A loop proline, cradled by the binder's second helix, was the landmark of this site on a nuclease-related domain-containing protein from Mammaliicoccus. Nearby target helices offered a mix of aliphatic and charged side chains to the 83-residue minibinder. All structures and binding effects here were computed, and none is an experimental finding.

Target sequence: MNNNTEALYLKSLESRYDNDYETRNKLMRLEGELIVNKTLENINYVVYAHNLEFTVDKKFQVDFLIVHNNQISILEVKHYYGDFHFFNSYMQSSSNNTYPLPFMQLSIAKNNLQKLCNEININLPIQEYLIFSNPTFMAQSTIPNKSQVLLRSEFYKFSKLFQSFQVAKDKAILNQILQKQKRFSQQFKSIKKN

Starting binder: MSEAEVLRRMSEEEALDVAAEILRIRVELARKLGSLLPLIQFVRLLRRAGRDPETVFRKAFSPEDFERKVGMSYEEFVRRVAR

Predicted starting complex, target first:
């Protein structure tokens, strides 16, 4: 973003935008995804894709899908801020708002992905991770299933967890899975030939 | 607890480090979206939290790097967002 005309145009759009709840939540979600993506981009030899949508019986989404050393990891990213207490089935903010623990949502995505992989004869273990990406997120109690949870302060662990030592093989596996993505939008956006 | 209150309760050193990290990500988001909105919202958040935006900008970026990525200096950007 670098010329006066473009800057003035963007500033005009921003002065018209309502800083409503929906806009703020969208920006928070995008920020969380960007933090995770930049962390993965900095790993030597990582094989992944993000913002995936599949259909087996029903549509399901996967924030990040990583193939590494004959295993699959899926990441669900949440970008909550502030203090949270954790209980078996929910977590609660310091403002007493309650949120369902996203482990059920993540388990559903894992089961759907497992079904998809079985259909294409990929019989690899799938590990799910819940990622809390906001550096201002504070867990004030023991997190259930902590082995499946990574806080922003733990992102230094990504390299050891997700680095691929067989990149060509892991890419081939990823490409097989990606072929099962929804293809409708790609048909409408086909690349010009020649 | 509001996002501003979270930043306000931190020590000066913690808030600066966290805010600088967030600012770096917000610049990348603004560039991907083609919109200054993520930066404008963050400057307003910092002010509500009692934190000086210019101090955070200097921690996050060299002046040259910020201007290259955003298209104006820190001082100019912060002044334009002052309203």
């Amino acid at each position: 973003m670098n010329n006066n005309t473009e800057a003035l145009y963007l500033k005009s759009l921003e002065s018209r935008y309502d800083n409503d709840y929906e806009t703020r939540n969208k920006l928070m979600r995008l920020e969380g995804e960007l933090i995770v993506n930049k962390t993965l981009e900095n790993i030597n030899y990582v094989v992944y894709a993000h913002n995936l949508e599949f259909t087996v019986d029903k549509k399901f989404q996967v924030d990040f899908l990583i193939v590494h050393n004959n295993q699959i990891s899926i990441l669900e990213v949440k970008h909550y801020y502030g203090d949270f207490h954790f209980f078996n089935s929910y977590m609660q903010s310091s403002s007493n708002n309650t949120y369902p623990l996203p482990f059920m949502q993540l388990s559903i995505a894992k089961n759907n992905l497992q079904k998809l992989c079985n259909e294409i004869n990929i019989n690899l273990p799938i590990q799910e991770y819940l990622i809390f990406s906001n550096p201002t997120f504070m867990a004030q109690s023991t997190i259930p299933n902590k082995s499946q949870v990574l806080l922003r302060s733990e992102f230094y662990k990504f390299s050891k967890l997700f680095q691929s030592f067989q990149v060509a093989k892991d890419k081939a596996i990823l490409n097989q899975i990606l072929q099962k993505q929804k293809r409708f939008s790609q048909q409408f956006k086909s690349i010009k030939k020649n | 607890m509001s996002e501003a209150e979270v930043l306000r309760r931190m020590s000066e050193e913690e808030a600066l480090d966290v805010a600088a990290e967030i600012l770096r990500i917000r610049v990348e988001l603004a560039r991907k979206l083609g919109s200054l909105l993520p930066l404008i919202q963050f400057v307003r958040l910092l002010r509500r939290a009692g934190r000086d935006p210019e101090t955070v900008f200097r921690k996050a970026f060299s002046p040259e790097d910020f201007e290259r990525k955003v298209g104006m200096s820190y001082e100019e950007f912060v002044r334009r967002v002052a309203r």

The first variant was E14R+Q41L+V81A. Binder Gln41 had hydrogen-bonded to target Asn19, while the other two positions had no steady partner. Predicted affinity was higher, and this became the parent sequence. In a shifted pose, Arg14 lay against target Met138 and Leu41 grazed target Leu27. Binder Arg44 gained a salt bridge to target Glu14 as binder Arg9 lost one to target Asp83. The added packing may have helped, though no substitution was isolated.

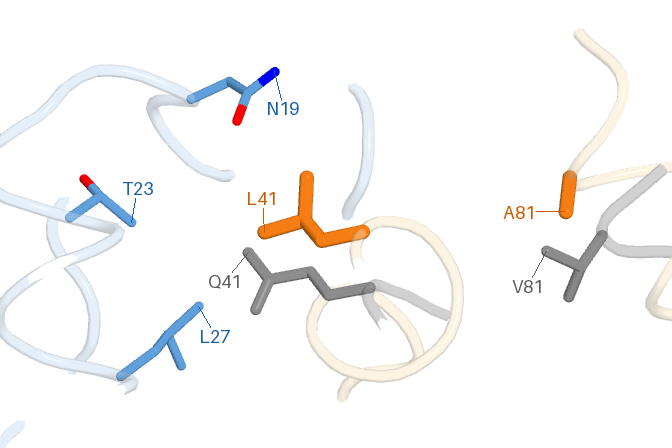
Q41L and V81A with target Asn19, Thr23 and Leu27, showing old side chains in gray, new ones in orange and target residues in blue. In every panel, a dashed line is a polar contact in that particular model; the description keeps to bonds found in a majority of the models.

Next came L7Y+L45D. Leu7 had brushed target Thr136, and Leu45 had no lasting contact. The pair came out ahead in the prediction and was carried forward. Tyr7 found no partner, but Asp45 formed a salt bridge with target Arg24, which binder Leu41 also reached as the pose shifted. Binder Arg44 lost its salt bridge, while binder Glu28 gained one to target Lys38. Better charge pairing was a plausible reason.

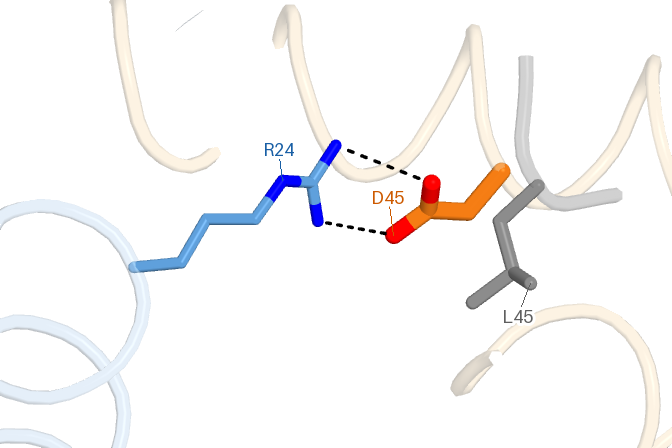
L45D beside target Arg24.

I25T+F57L changed an isoleucine resting against target Leu34, Ile35 and Lys38, plus a phenylalanine outside the interface. It was predicted to be neutral, so the parent sequence stayed. The smaller Thr25 kept only target Ile35, suggesting that isoleucine's full bulk was dispensable.

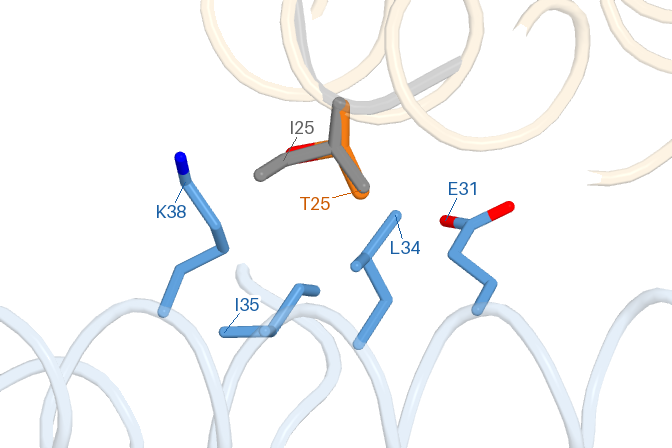
I25T with target Glu31, Leu34, Ile35 and Lys38.

I25T+F77I paired the same substitution with a change at another noncontacting phenylalanine. Predicted affinity was essentially unchanged. Thr25 touched target Glu31 and Ile35, and binder Glu28 lost its salt bridge to target Lys38, apparently at little net cost.

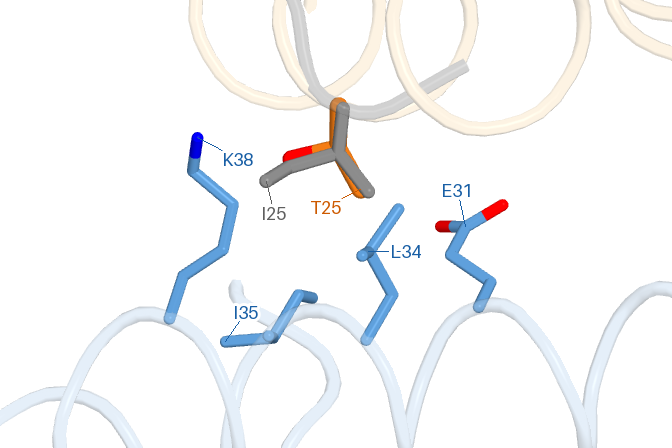
I25T facing target Glu31, Leu34, Ile35 and Lys38.

In K32V+T55K+A82S, only Lys32 had touched the target, at Leu34. This variant finished level with the parent sequence in the prediction. Val32 met target Phe188 instead, perhaps trading one nonpolar contact for a comparable one.

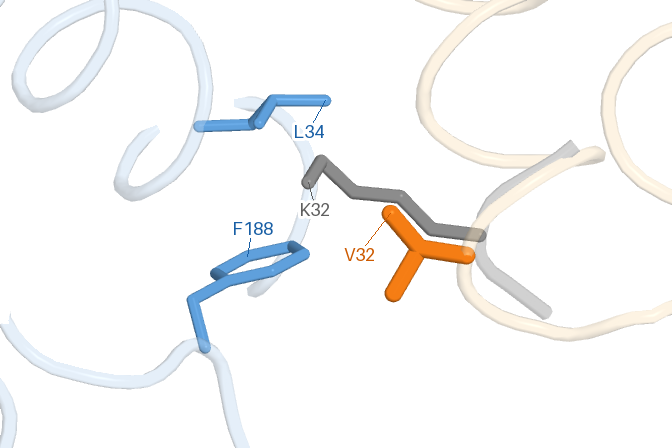
K32V with target Leu34 and Phe188.

E3L+Y7L+L41H replaced Glu3, which had touched target Met28 and Tyr81, the noncontacting Tyr7, and Leu41, which had leaned on target Arg24. The combination was predicted to diminish binding. Leu3 kept its packing against target Tyr81 and His41 stayed on target Arg24, but the pose shifted and the backbone hydrogen bonds from binder positions 1 and 3 to Tyr81 disappeared. A looser N-terminus may have outweighed the contacts gained elsewhere.

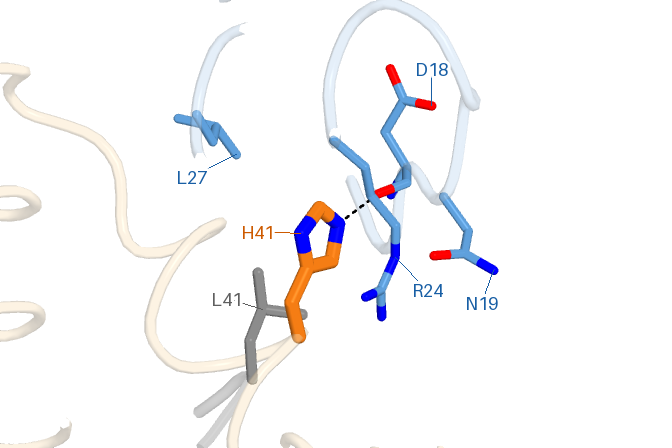
L41H among target Asp18, Asn19, Arg24 and Leu27.

E3L+V6K+L36P changed Glu3 together with Val6, nestled against target Tyr81, Gly82 and Thr136, and Leu36, whose backbone hydrogen-bonded to target Glu14. Predicted affinity was far lower. None of the new residues held a contact. Lysine was probably too long and charged for the valine's niche, and proline has no backbone NH to donate.

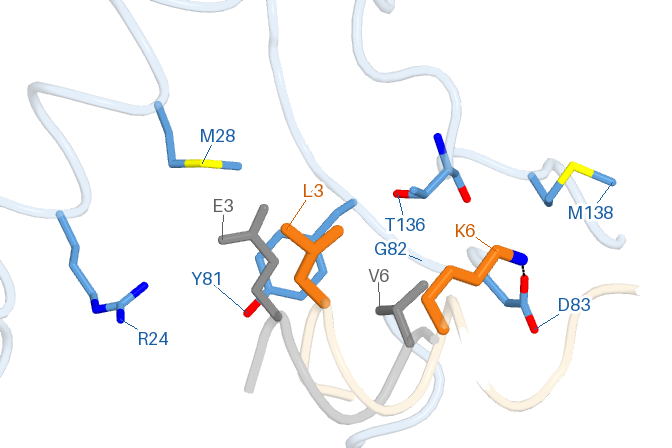
V6K and E3L with target Met28, Tyr81, Gly82 and Thr136.

V6R+R14E+L36P altered the same valine and leucine, along with Arg14, which had rested on target Met138. It fell far behind in the prediction. All three positions disengaged, and binder Leu37 lost target Leu13. A long cation at position 6 and proline at 36 were again suspects, but their effects could not be separated.

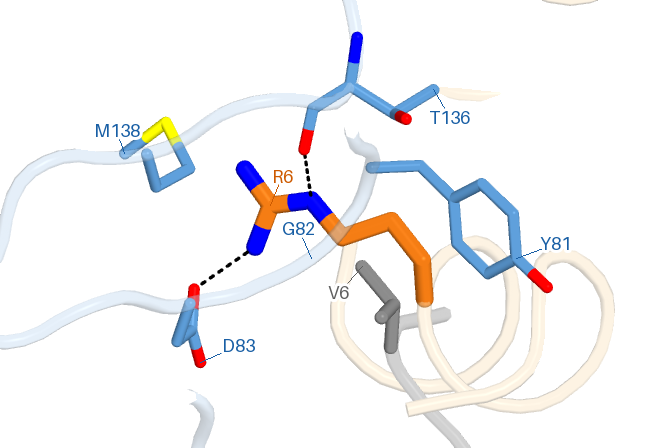
V6R with target Tyr81, Gly82, Asp83 and Thr136.

In R14E+K32V+L37M, Arg14 had contacted target Met138, Lys32 target Leu34, and Leu37 target Leu13, Glu14 and Leu27. The set was predicted to be strongly deleterious. As the pose shifted, binder Glu14 made no contact, Val32 reached target Phe188, and Met37 moved to target Tyr17. Since K32V had been tolerated earlier, losing the branched leucine's fit or the arginine's packing seemed likelier causes.

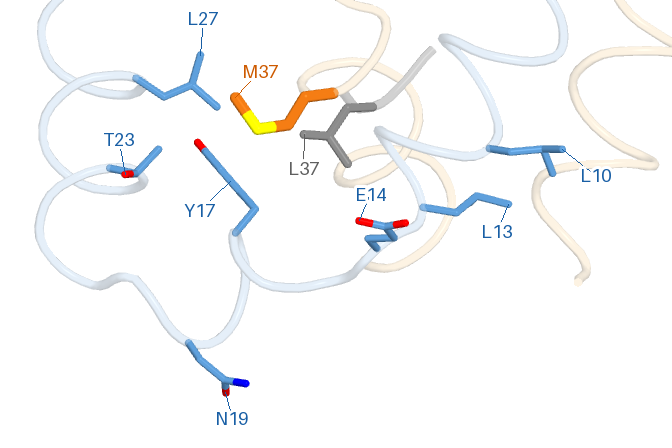
L37M with target Leu13, Glu14, Tyr17 and Leu27.

E21W+I22Y+L33M replaced Glu21 and Ile22, both against target Pro135, and Leu33, against target Leu10. Glu21 had also paired with target Arg152. Modelled affinity dropped sharply. Trp21 touched target Ile35 and Pro135, Tyr22 hydrogen-bonded to target His79 and Asn134, and Met33 moved to target Leu27. These new contacts apparently could not replace the salt bridge and compact aliphatic packing.

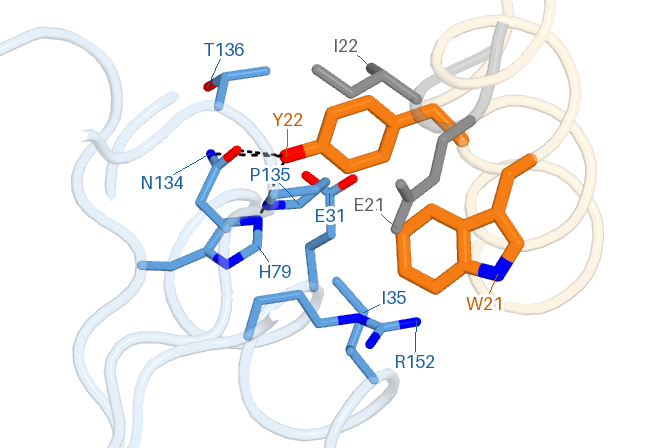
I22Y and E21W with target Ile35, His79, Asn134, Pro135 and Arg152.

A19G+I25T+A30S combined two noncontacting alanine positions with Ile25, still against target Leu34, Ile35 and Lys38. It was predicted to boost binding and became the parent sequence. Thr25 touched target Glu31, Leu34 and Ile35, while Gly19 and Ser30 had no partners. Earlier I25T variants had been neutral in the prediction, so the other substitutions may have adjusted the helix, but the contacts did not explain the gain.

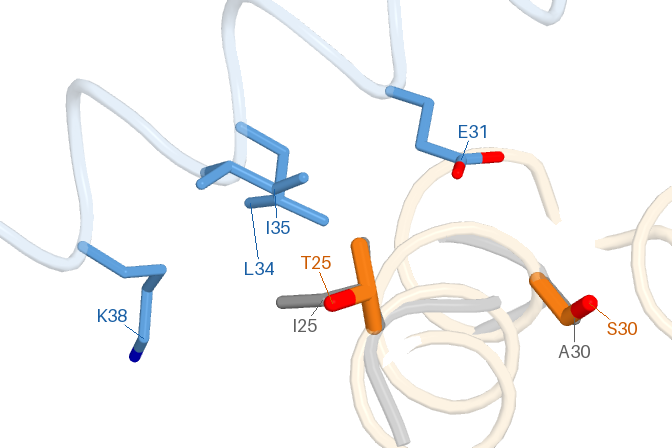
I25T and A30S with target Glu31, Leu34, Ile35 and Lys38.

E12D+T55K+E67R involved only residues without a steady target contact. Predicted binding stayed about the same, and the variant was not kept. The new side chains also stayed clear, suggesting that extra positive charge outside the interface mattered little.

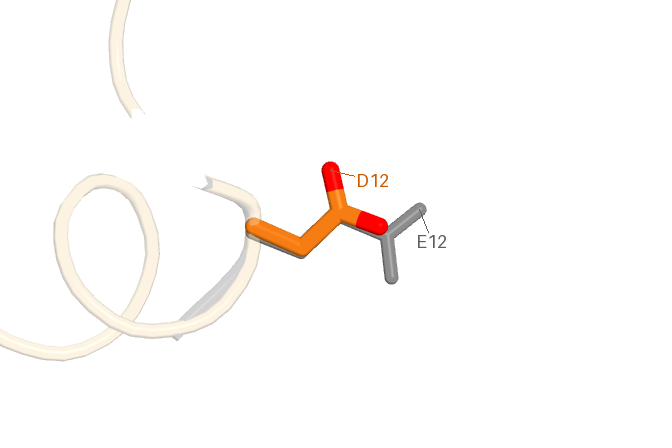
E12D, with no target residue near enough to draw.

In K32V+K69L+F77I, the sole contact at stake was binder Lys32 against target Leu34. The prediction was neutral, leaving the parent sequence in place. Val32 again switched to target Phe188, and binder Leu29 picked up target Leu34, possibly compensating.

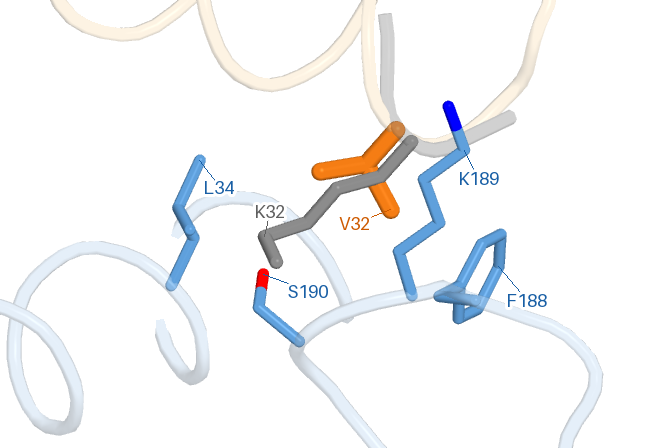
K32V with target Leu34, Phe188, Lys189 and Ser190.

T25H+R26H+L37S changed Thr25, against target Glu31, Leu34 and Ile35; Arg26, salt-bridged to target Glu31; and Leu37, against target Leu13, Glu14 and Leu27. It came out far behind in the prediction. The binder could not be placed reliably, so no new contacts could be described. Removing a charge pair and a hydrophobic anchor together was a plausible cause.

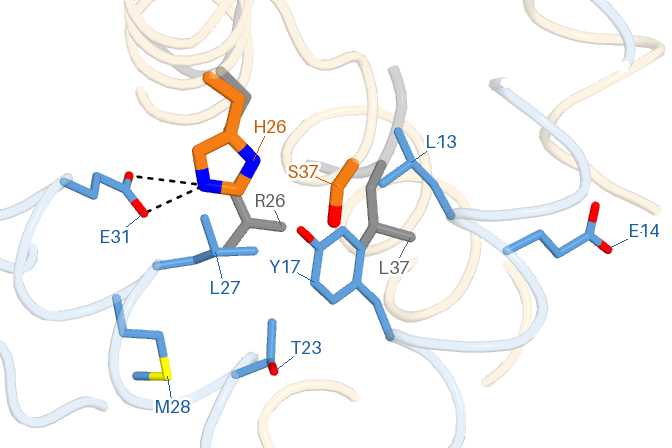
L37S and R26H with target Leu13, Glu14, Leu27 and Glu31.

E3V+R26L+L33V replaced Glu3, by now paired with target Arg24; Arg26, paired with target Glu31; and Leu33, against target Leu10 and Leu30. Predicted affinity was much lower. The binder adopted a different pose, with Val3 unengaged, Leu26 on target Tyr9 and Leu13, and Val33 on target Thr23 and Lys26. The lost salt bridges may have helped set its orientation, since nonpolar contacts are less selective about partners.

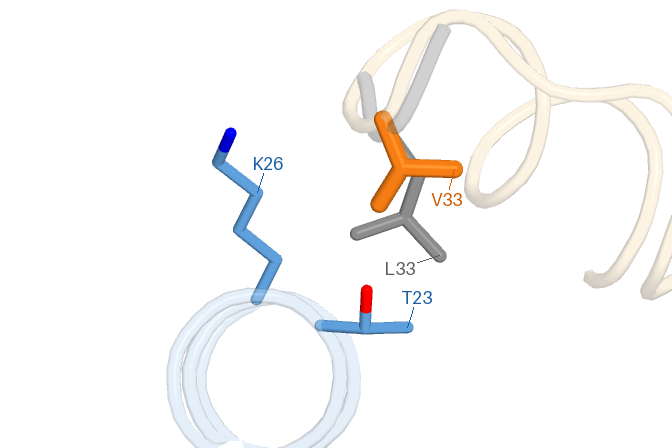
L33V near target Thr23 and Lys26, with the old binder overlaid on the new pose.

In S35M+L37Q+L41E, Ser35 had hydrogen-bonded to target Glu14, Leu37 had sat against target Leu13, Glu14 and Leu27, and Leu41 had touched target Asn19 and Arg24. The variant was predicted to be deleterious. In a shifted pose, Met35 made only glancing contacts and Gln37 moved to target Tyr17. Glu41 bonded to target Tyr17 and Arg24, but binder Glu3 lost its own bridge to that arginine. The polar gains probably failed to repay the lost serine bond and leucine packing.

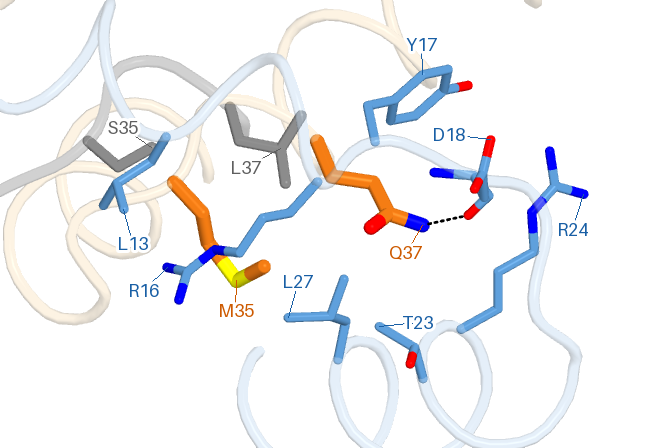
L37Q and S35M with target Leu13, Tyr17, Arg24 and Leu27.

E3D+L36E shortened Glu3, which had contacted target Arg24, Met28 and Tyr81, and replaced Leu36, backbone-bonded to target Glu14. Predicted affinity was lower. Asp3 kept the salt bridge and target Tyr81 but lost target Met28, while Glu36 held no contact. Shorter reach at position 3, or repulsion between binder Glu36 and target Glu14, could have been responsible.

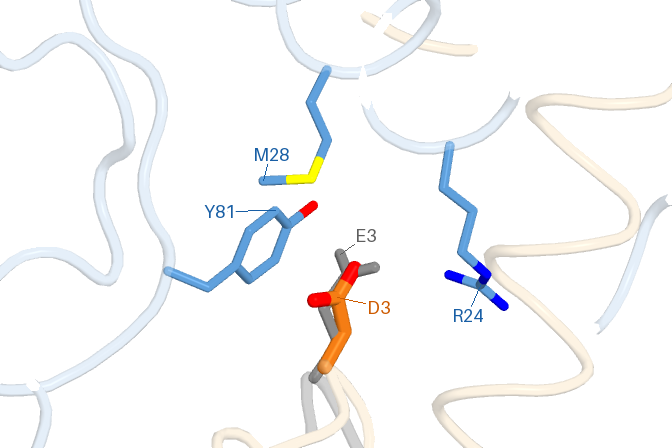
E3D with target Arg24, Met28 and Tyr81.

The best design overall carried L7Y+E14R+A19G+I25T+A30S+Q41L+L45D+V81A. It came out far ahead of the start in the prediction, with a confidently modelled interface.

Final binder: MSEAEVYRRMSEERALDVGAEILRTRVELSRKLGSLLPLILFVRDLRRAGRDPETVFRKAFSPEDFERKVGMSYEEFVRRAAR

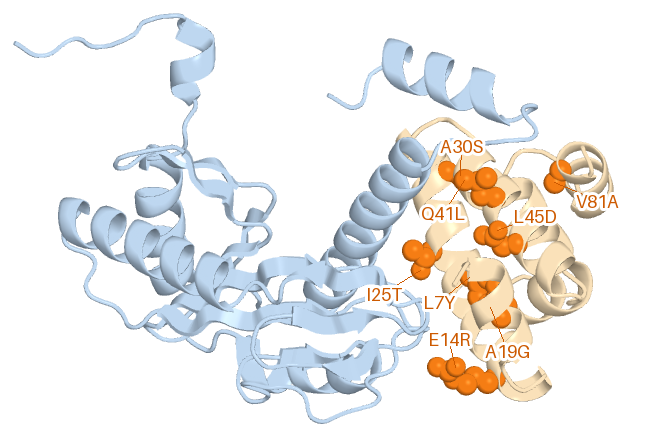
The final complex, with the target pale blue, the binder pale orange and the substituted side chains as orange spheres.

Taken together, the predictions favored compact nonpolar side chains at the packing sites: binder Val6 against target Tyr81, Gly82 and Thr136, Ile22 against target Pro135, Leu33 against target Leu10 and Leu30, and Leu37 against target Leu13 and Leu27. Around these they favored complementary charges, with binder Glu3 and Asp45 at target Arg24, Glu21 at target Arg152, and Arg26 at target Glu31. The preferred design also had leucine at position 41 and hydrogen bonds from Ser35 and the Leu36 backbone to target Glu14. Binder position 25 accepted isoleucine or threonine, and position 32 lysine or valine.

The predictions disfavored variants with long cations at binder position 6, aromatics at 21 and 22, proline or glutamate at 36, or replacements of Glu3, Arg26, Leu33 or Leu37. Because substitutions always came in groups, each of these preferences remained an inference.